How does a binder hold a helical surface where greasy leucine, isoleucine and methionine side chains lie among polar and acidic ones? That is the problem posed by this site on acyl carrier protein from Gemmatimonas sp.

Target sequence: MSESTALQVRAVFTSVLGVPAEQLSDDASPDTIPSWDSLTHINLMLDIEGACGVQFEPDELMELRTVGAVVQRVVAARA

Starting nanobody: QVQLVESGGGLVQPGGSLRLSCAASRSIDLFDYMGWYRQAPGKERESVASHVRGRSARYADSVKGRFTISRDNAKNTVYLQMNSLKPEDTAVYYCTTFSLDLGFGSWGQGTQVTVSS

Backbone model:
């Protein structure tokens, strides 16, 4: 269940950022992936909301800035 | 930093309309995200409408077709047009904005909307 959710979230990252899955370690962030700029980040997070049926708080949109952190947050919301 | 001031709330009958305003102390061209949230008594705060620069507005299912988010850059104001209001829409409505590049965001103080006959 959490692995399926994690794959769902990572698929959104791959699609939106245009990068291969091996660049999307848990530590991957806007600092390490050039295509992950500010507007792309917000769009990515909102696309994850739609794909996974979760809702982020505005503070989370600003503060969840690694692949790992986002995956864990979505997993927690669907548990 | 930015200050946001909501206005336009009030008491309205079911089926009525209100337009909420969110006046910003800085140019809203600086913000990447603008959102309206609401919190009814005893409930968690929920997203109502949001807009990211360069994309279509997004809405909660419970308000789709009834609410519209918009902006007026000349007045530095974001709006929420609420039509066909229902008692379930009763809540304090908050606006929020942020810029990731400038590293700041803010919430307004809230405006009460009460839908009651």
């Amino acid at each position: 269940m959490s692995e399926s959710t994690a794959l769902q979230v990572r698929a959104v990252f791959t699609s939106v950022l245009g990068v291969p899955a091996e660049q999307l370690s848990d530590d991957a962030s806007p600092d390490t992936i050039p295509s992950w700029d500010s507007l792309t980040h917000i769009n990515l997070m909102l696309d994850i909301e739609g794909a996974c049926g979760v809702q982020f708080e505005p503070d989370e949109l600003m503060e969840l800035r690694t692949v790992g952190a986002v995956v864990q947050r979505v997993v927690a919301a669907r548990a | 930093q930015v200050q946001l001031v909501e206005s336009g709330g009030g008491l309205v009958q079911p089926g009525g309309s209100l337009r909420l305003s969110c006046a910003a102390s800085r140019s809203i061209d600086l913000f990447d995200y603008m959102g309206w949230y609401r919190q009814a008594p005893g409930k968690e705060r929920e997203s109502v409408a949001s807009h990211v620069r360069g994309r279509s507005a997004r809405y909660a299912d419970s308000v789709k077709g009834r609410f519209t988010i918009s902006r007026d850059n000349a007045k530095n104001t974001v709006y929420l047009q609420m039509n066909s209001l229902k008692p379930e829409d009763t809540a304090v409505y908050y606006c929020t904005t942020f810029s990731l590049d400038l590293g700041f965001g803010s919430w307004g103080q809230g405006t009460q909307v009460t839908v009651s006959s």

Numbering runs sequentially along each chain, rather than by an antibody scheme. All structures and binding effects here are computed by a structure prediction model, not measured at the bench. Each candidate is made from, and compared with, the best design so far, called the incumbent.

## Gly105 to Leu

What happens when the binder's Gly105, in CDR3, becomes leucine? The candidate ranks far better and becomes the incumbent. Glycine only grazes the target's Met62, whereas leucine rests against Pro58, Asp59 and Met62. Filling this space probably outweighs the losses elsewhere, which include the salt bridge from binder Arg55 to target Asp47.

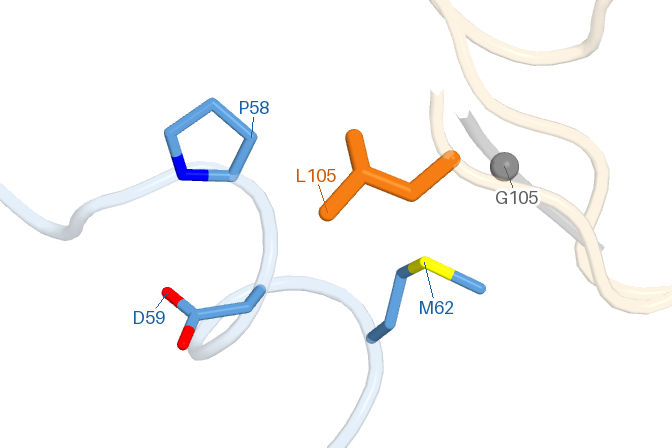
Gly105 to Leu beside target Pro58, Asp59 and Met62, with the old residue gray, the new orange and the target blue. In every panel, a dashed line is a polar contact in that particular model; a bond that most other predictions lack is treated as absent in the text.

## Tyr33 to Glu

How does glutamate fare in place of CDR1's Tyr33? Predicted affinity is much lower. Tyrosine covers the target's Ile42, Leu46 and Leu61, but with glutamate no reliable binding arrangement emerges. Burying a charge on this hydrophobic patch is probably costly.

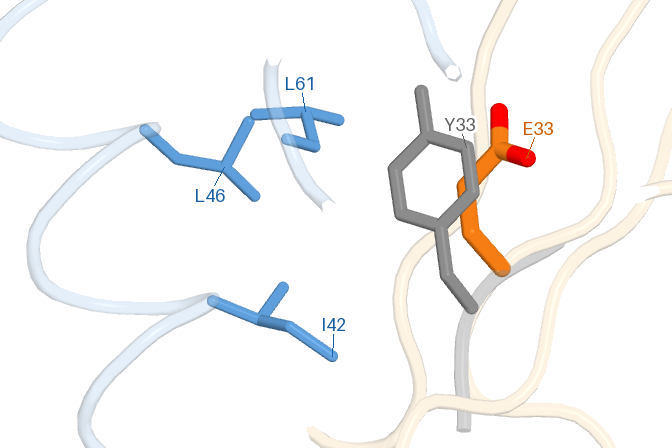
Tyr33 to Glu, with target Ile42, Leu46 and Leu61.

## Tyr33 to Ala, Thr96 to Arg

What if the binder's Tyr33 becomes alanine while Thr96, in CDR3, becomes arginine? The pair ranks far worse, and the complex cannot be modelled with confidence. Alanine removes the ring from the hydrophobic patch, and arginine adds bulk and charge where threonine brushes the target's Pro58. Either could be responsible.

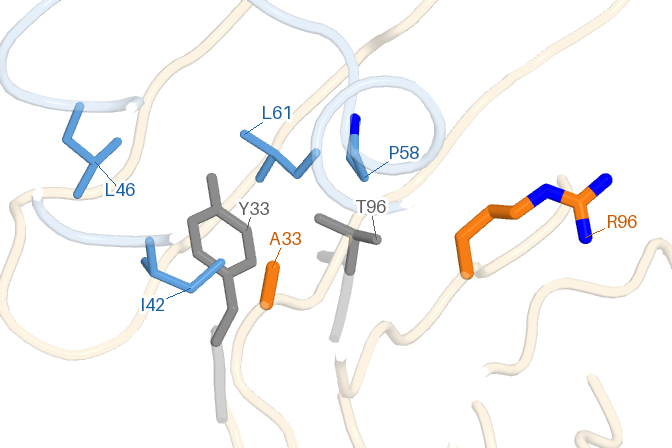
Tyr33 to Ala and Thr96 to Arg, with target Ile42, Leu46, Pro58 and Leu61.

## Phe98 to Leu

What does leucine do in place of Phe98 in CDR3? Predicted binding is essentially unchanged, and the incumbent stays. Leucine keeps phenylalanine's contacts with the target's Pro58, Leu61 and Met62 but loses Ile42. A smaller hydrophobe seems adequate in this setting.

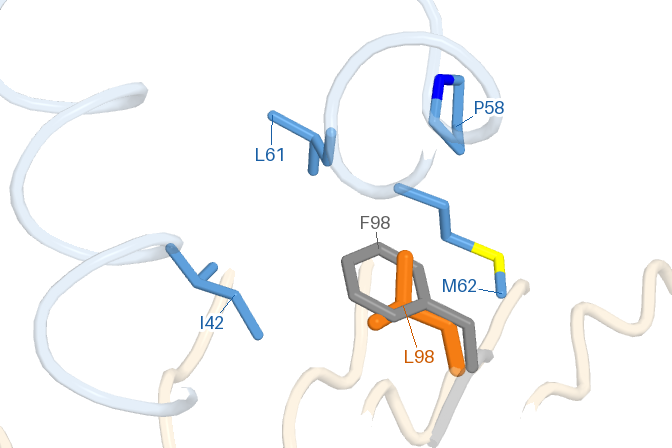
Phe98 to Leu, with target Ile42, Pro58, Leu61 and Met62.

## Leu105 to Tyr

And if the binder's new Leu105 becomes tyrosine? Predicted binding is sharply reduced. Tyrosine still meets the target's Asp59 and Met62 but loses Pro58, suggesting that its long, flat ring fits less well than branched leucine.

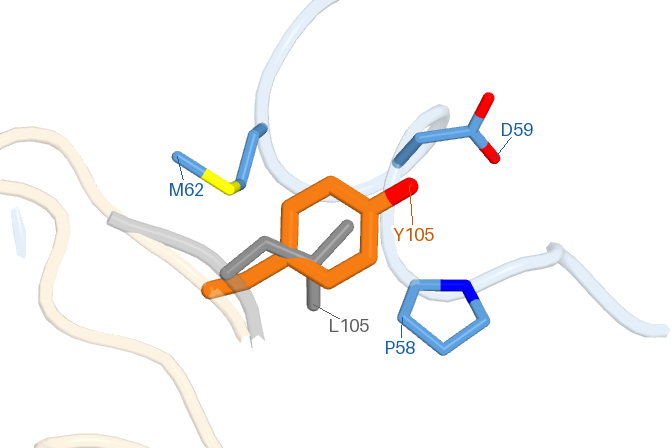
Leu105 to Tyr, with target Pro58, Asp59 and Met62.

## Phe98 to Tyr

What comes of adding a hydroxyl, turning the binder's Phe98 into tyrosine? The candidate ranks far worse, with no dependable placement on the target. Phenylalanine sits among the target's Ile42, Pro58, Leu61 and Met62, where a hydroxyl may find neither room nor a hydrogen-bond partner.

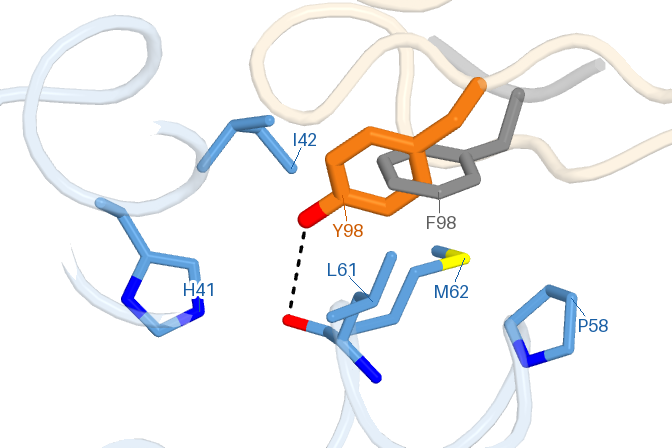
Phe98 to Tyr, with target His41, Ile42, Pro58, Leu61 and Met62.

## Val52 to Tyr

How does enlarging CDR2's Val52 to tyrosine play out? Predicted affinity is lower. Valine touches the target's Ile42, and tyrosine adds Leu46 and Leu61. However, binder Tyr33 loses target Leu61 and binder Asp32 loses target Leu39, so the new ring may be displacing its neighbours.

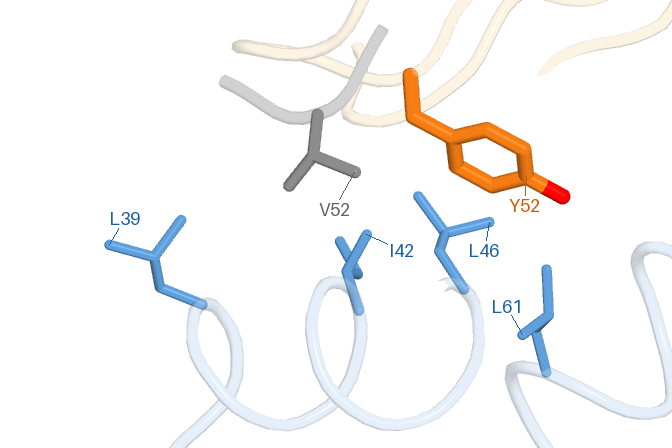
Val52 to Tyr, with target Leu39, Ile42, Leu46 and Leu61.

## Leu100 to Asn

What if Leu100 in CDR3 becomes asparagine, similar in size but polar? This ranks worse. Leucine lies against the target's Ser38, Ile42 and Met62, which asparagine merely skims, and binder Leu105 also loses target Met62. Nonpolar coverage appears to matter here.

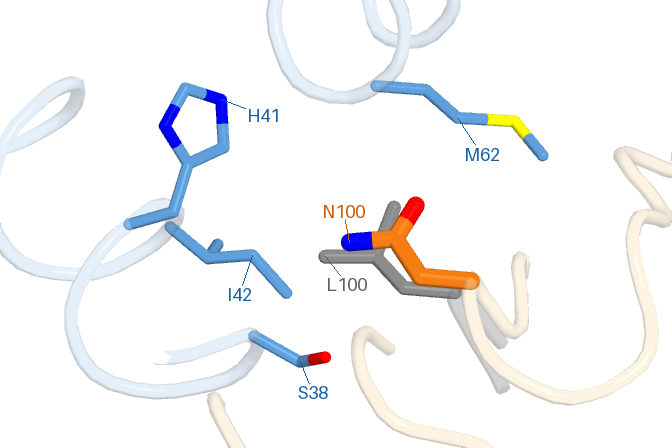
Leu100 to Asn, with target Ser38, His41, Ile42 and Met62.

## Leu100 to Arg, Asp101 to Trp

What follows from pairing Leu100 to Arg with Asp101 to Trp in CDR3? Predicted affinity is far lower, and the binder's position becomes uncertain. The replacements remove both leucine's hydrophobic surface and the aspartate that hydrogen-bonds to the target's Ser38, so their effects cannot be separated.

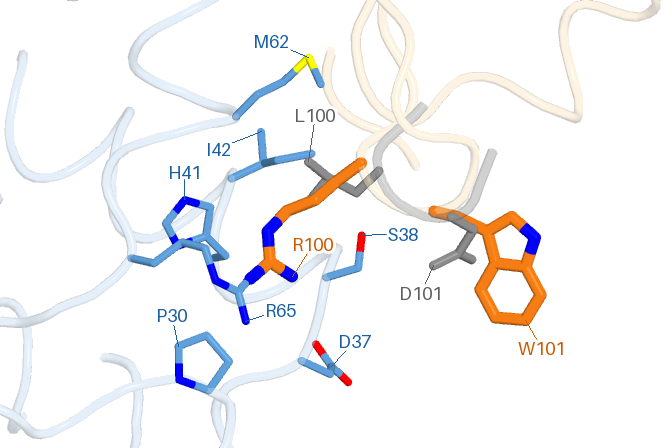
Leu100 to Arg and Asp101 to Trp, with target residues including Ser38, Ile42 and Met62.

## Phe104 to Tyr

How does CDR3 respond when Phe104 becomes tyrosine? Predicted binding is reduced. Both rings make only glancing contact with the target's Met62, so the contacts do not explain the result.

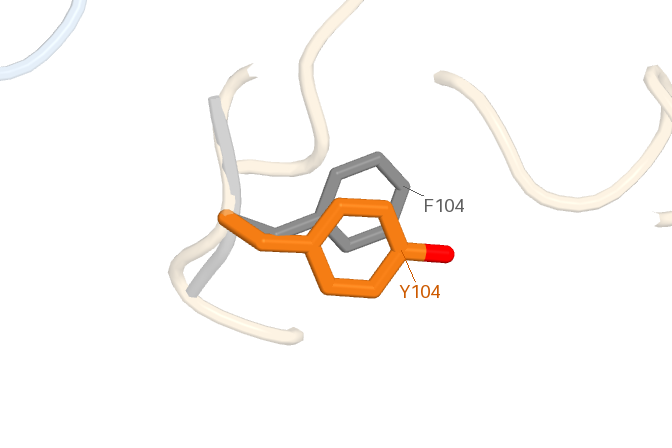
Phe104 to Tyr, with no target residue near enough to draw.

## Asp32 to Ile

What about exchanging CDR1's charged Asp32 for isoleucine? The candidate ranks worse. Either side chain meets the target's Leu39 and Ile42. The cost may be indirect, since binder Arg45 and Arg58 lose their respective hydrogen bonds to target Gln55 and Asn43, and binder Val52 leaves target Ile42.

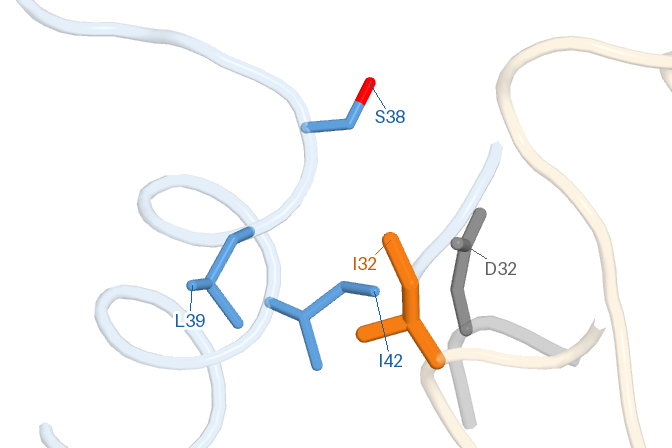
Asp32 to Ile, with target Ser38, Leu39 and Ile42.

## Val52 to Ser

What happens if the binder's Val52 shrinks to serine? Predicted affinity is lower. Serine gives up contact with the target's Ile42 for a hydrogen bond to Asn43, while binder Arg58 loses its own bond to that asparagine. The new bond apparently does not repay these losses.

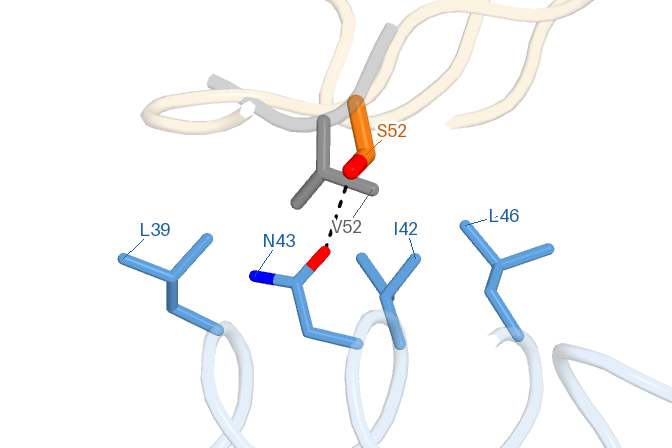
Val52 to Ser, with target Leu39, Ile42, Asn43 and Leu46.

## Arg53 to Leu, Leu105 to Phe

How do Arg53 to Leu in CDR2 and Leu105 to Phe in CDR3 fare together? They rank far worse. Arginine leans on the target's Leu39, but its replacement finds no stable contact. Phenylalanine retains the target's Pro58, Asp59 and Met62. The lost contact, the bulkier ring or both could be at fault.

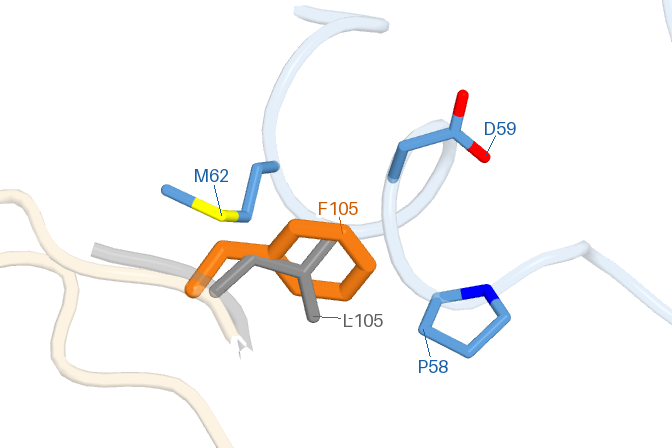
Leu105 to Phe, with target Pro58, Asp59 and Met62.

## Tyr33 to Phe, Leu100 to Met

What if the binder takes both Tyr33 to Phe and Leu100 to Met? Predicted binding is improved, and both pass into the new incumbent. Phenylalanine covers the target's Ile42, Leu46 and Leu61 just as tyrosine does. Methionine keeps the target's Ser38, Ile42 and Met62 and adds His41, although binder Leu105 loses target Met62. A less polar ring or a longer, flexible chain could each help, but neither is tested alone.

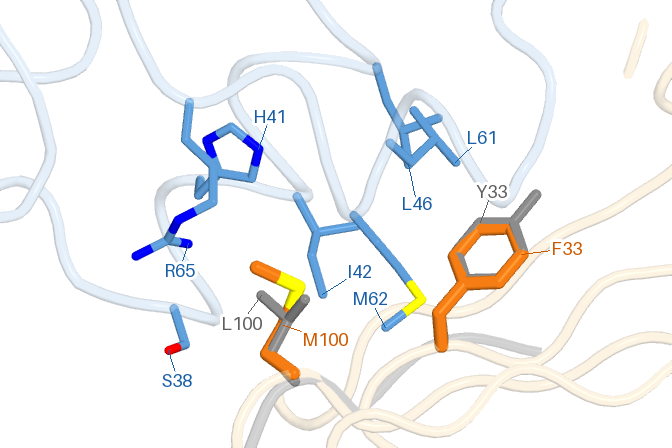
Tyr33 to Phe and Leu100 to Met, with target residues including His41, Ile42, Leu46 and Leu61.

## Val52 to Thr

How does threonine, with valine's shape and a hydroxyl, compare with the binder's Val52? It ranks worse. Contact with the target's Ile42 survives and a hydrogen bond to Asn43 appears, while binder Asp32 shifts from target Leu39 to Ile42. As with serine, stripping water from a hydroxyl may cost more than the bond returns.

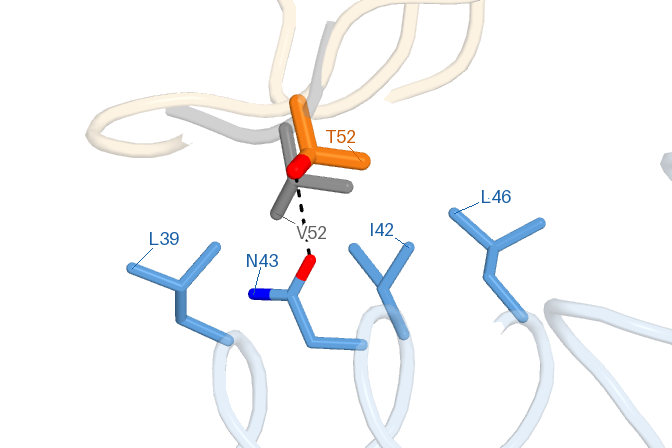
Val52 to Thr, with target Leu39, Ile42, Asn43 and Leu46.

## Phe98 to Leu, revisited

What does Phe98 to Leu do now that the binder carries Phe33 and Met100? Predicted affinity is lower. This time leucine keeps the target's Ile42, Leu61 and Met62 and loses Pro58. A previously neutral replacement now has a cost, perhaps because its neighbours change how it settles.

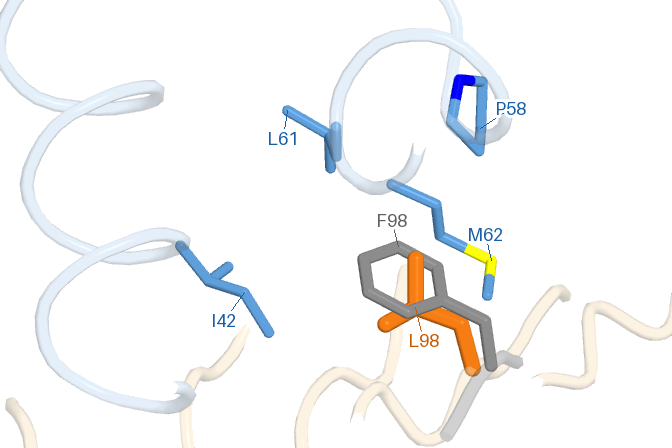
Phe98 to Leu, with target Ile42, Pro58, Leu61 and Met62.

## Arg55 to Ser

What results from shortening CDR2's Arg55 to serine? Predicted affinity is higher, making this candidate the incumbent. Arginine only rests against the target's Asn43, whereas serine hydrogen-bonds to it. A short side chain plausibly makes this polar contact with less loss of freedom.

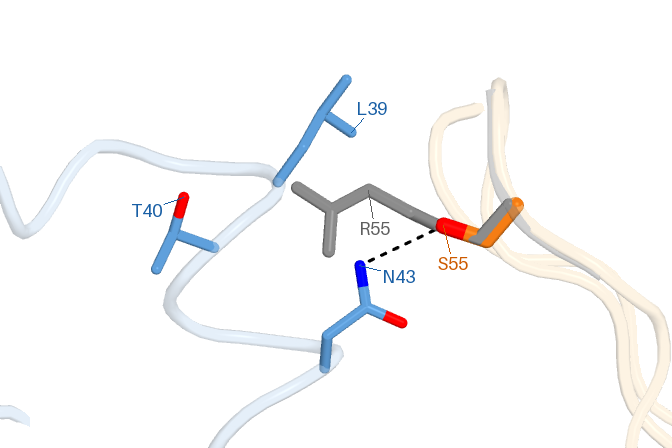
Arg55 to Ser, with target Leu39, Thr40 and Asn43.

## What this target favors

The best design combines Tyr33 to Phe, Arg55 to Ser, Leu100 to Met and Gly105 to Leu. It ranks far better than the start, and its interface is predicted with confidence.

Final sequence: QVQLVESGGGLVQPGGSLRLSCAASRSIDLFDFMGWYRQAPGKERESVASHVRGSSARYADSVKGRFTISRDNAKNTVYLQMNSLKPEDTAVYYCTTFSMDLGFLSWGQGTQVTVSS

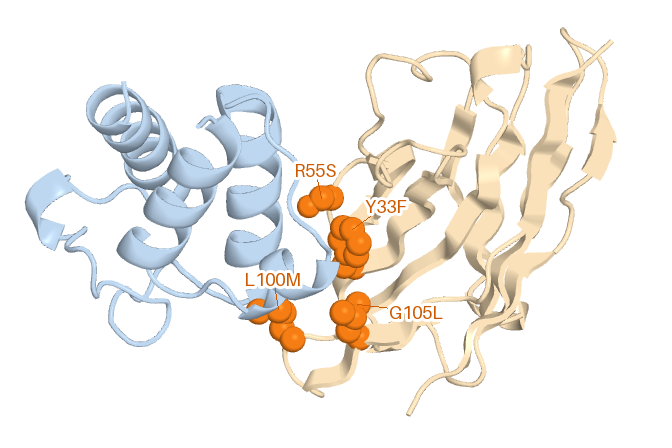
The final complex, with the target pale blue, the binder pale orange and the changed side chains as orange spheres.

The predictions favor a closely fitted hydrophobic centre. Binder Phe33 and Phe98 together cover the target's Ile42, Leu46, Pro58, Leu61 and Met62. Binder position 100 suits a nonpolar chain such as methionine, and position 52 prefers valine to the larger or more polar residues tried. Leucine at 105, against target Pro58 and Asp59, brings the largest predicted gain.

Around that centre, the favored design makes polar contacts. Binder Ser55 and Arg58 hydrogen-bond to target Asn43, while binder Arg58 and Arg45, neither of them varied, form salt bridges with target Asp47 and Glu57 respectively.

On the binder, the predictions argue against glutamate at 33, asparagine at 100, isoleucine at 32 and tyrosine at 52, 98, 104 or 105. They also discourage chasing an extra contact or hydrogen bond when it seems to bury a polar group or unsettle a neighbour.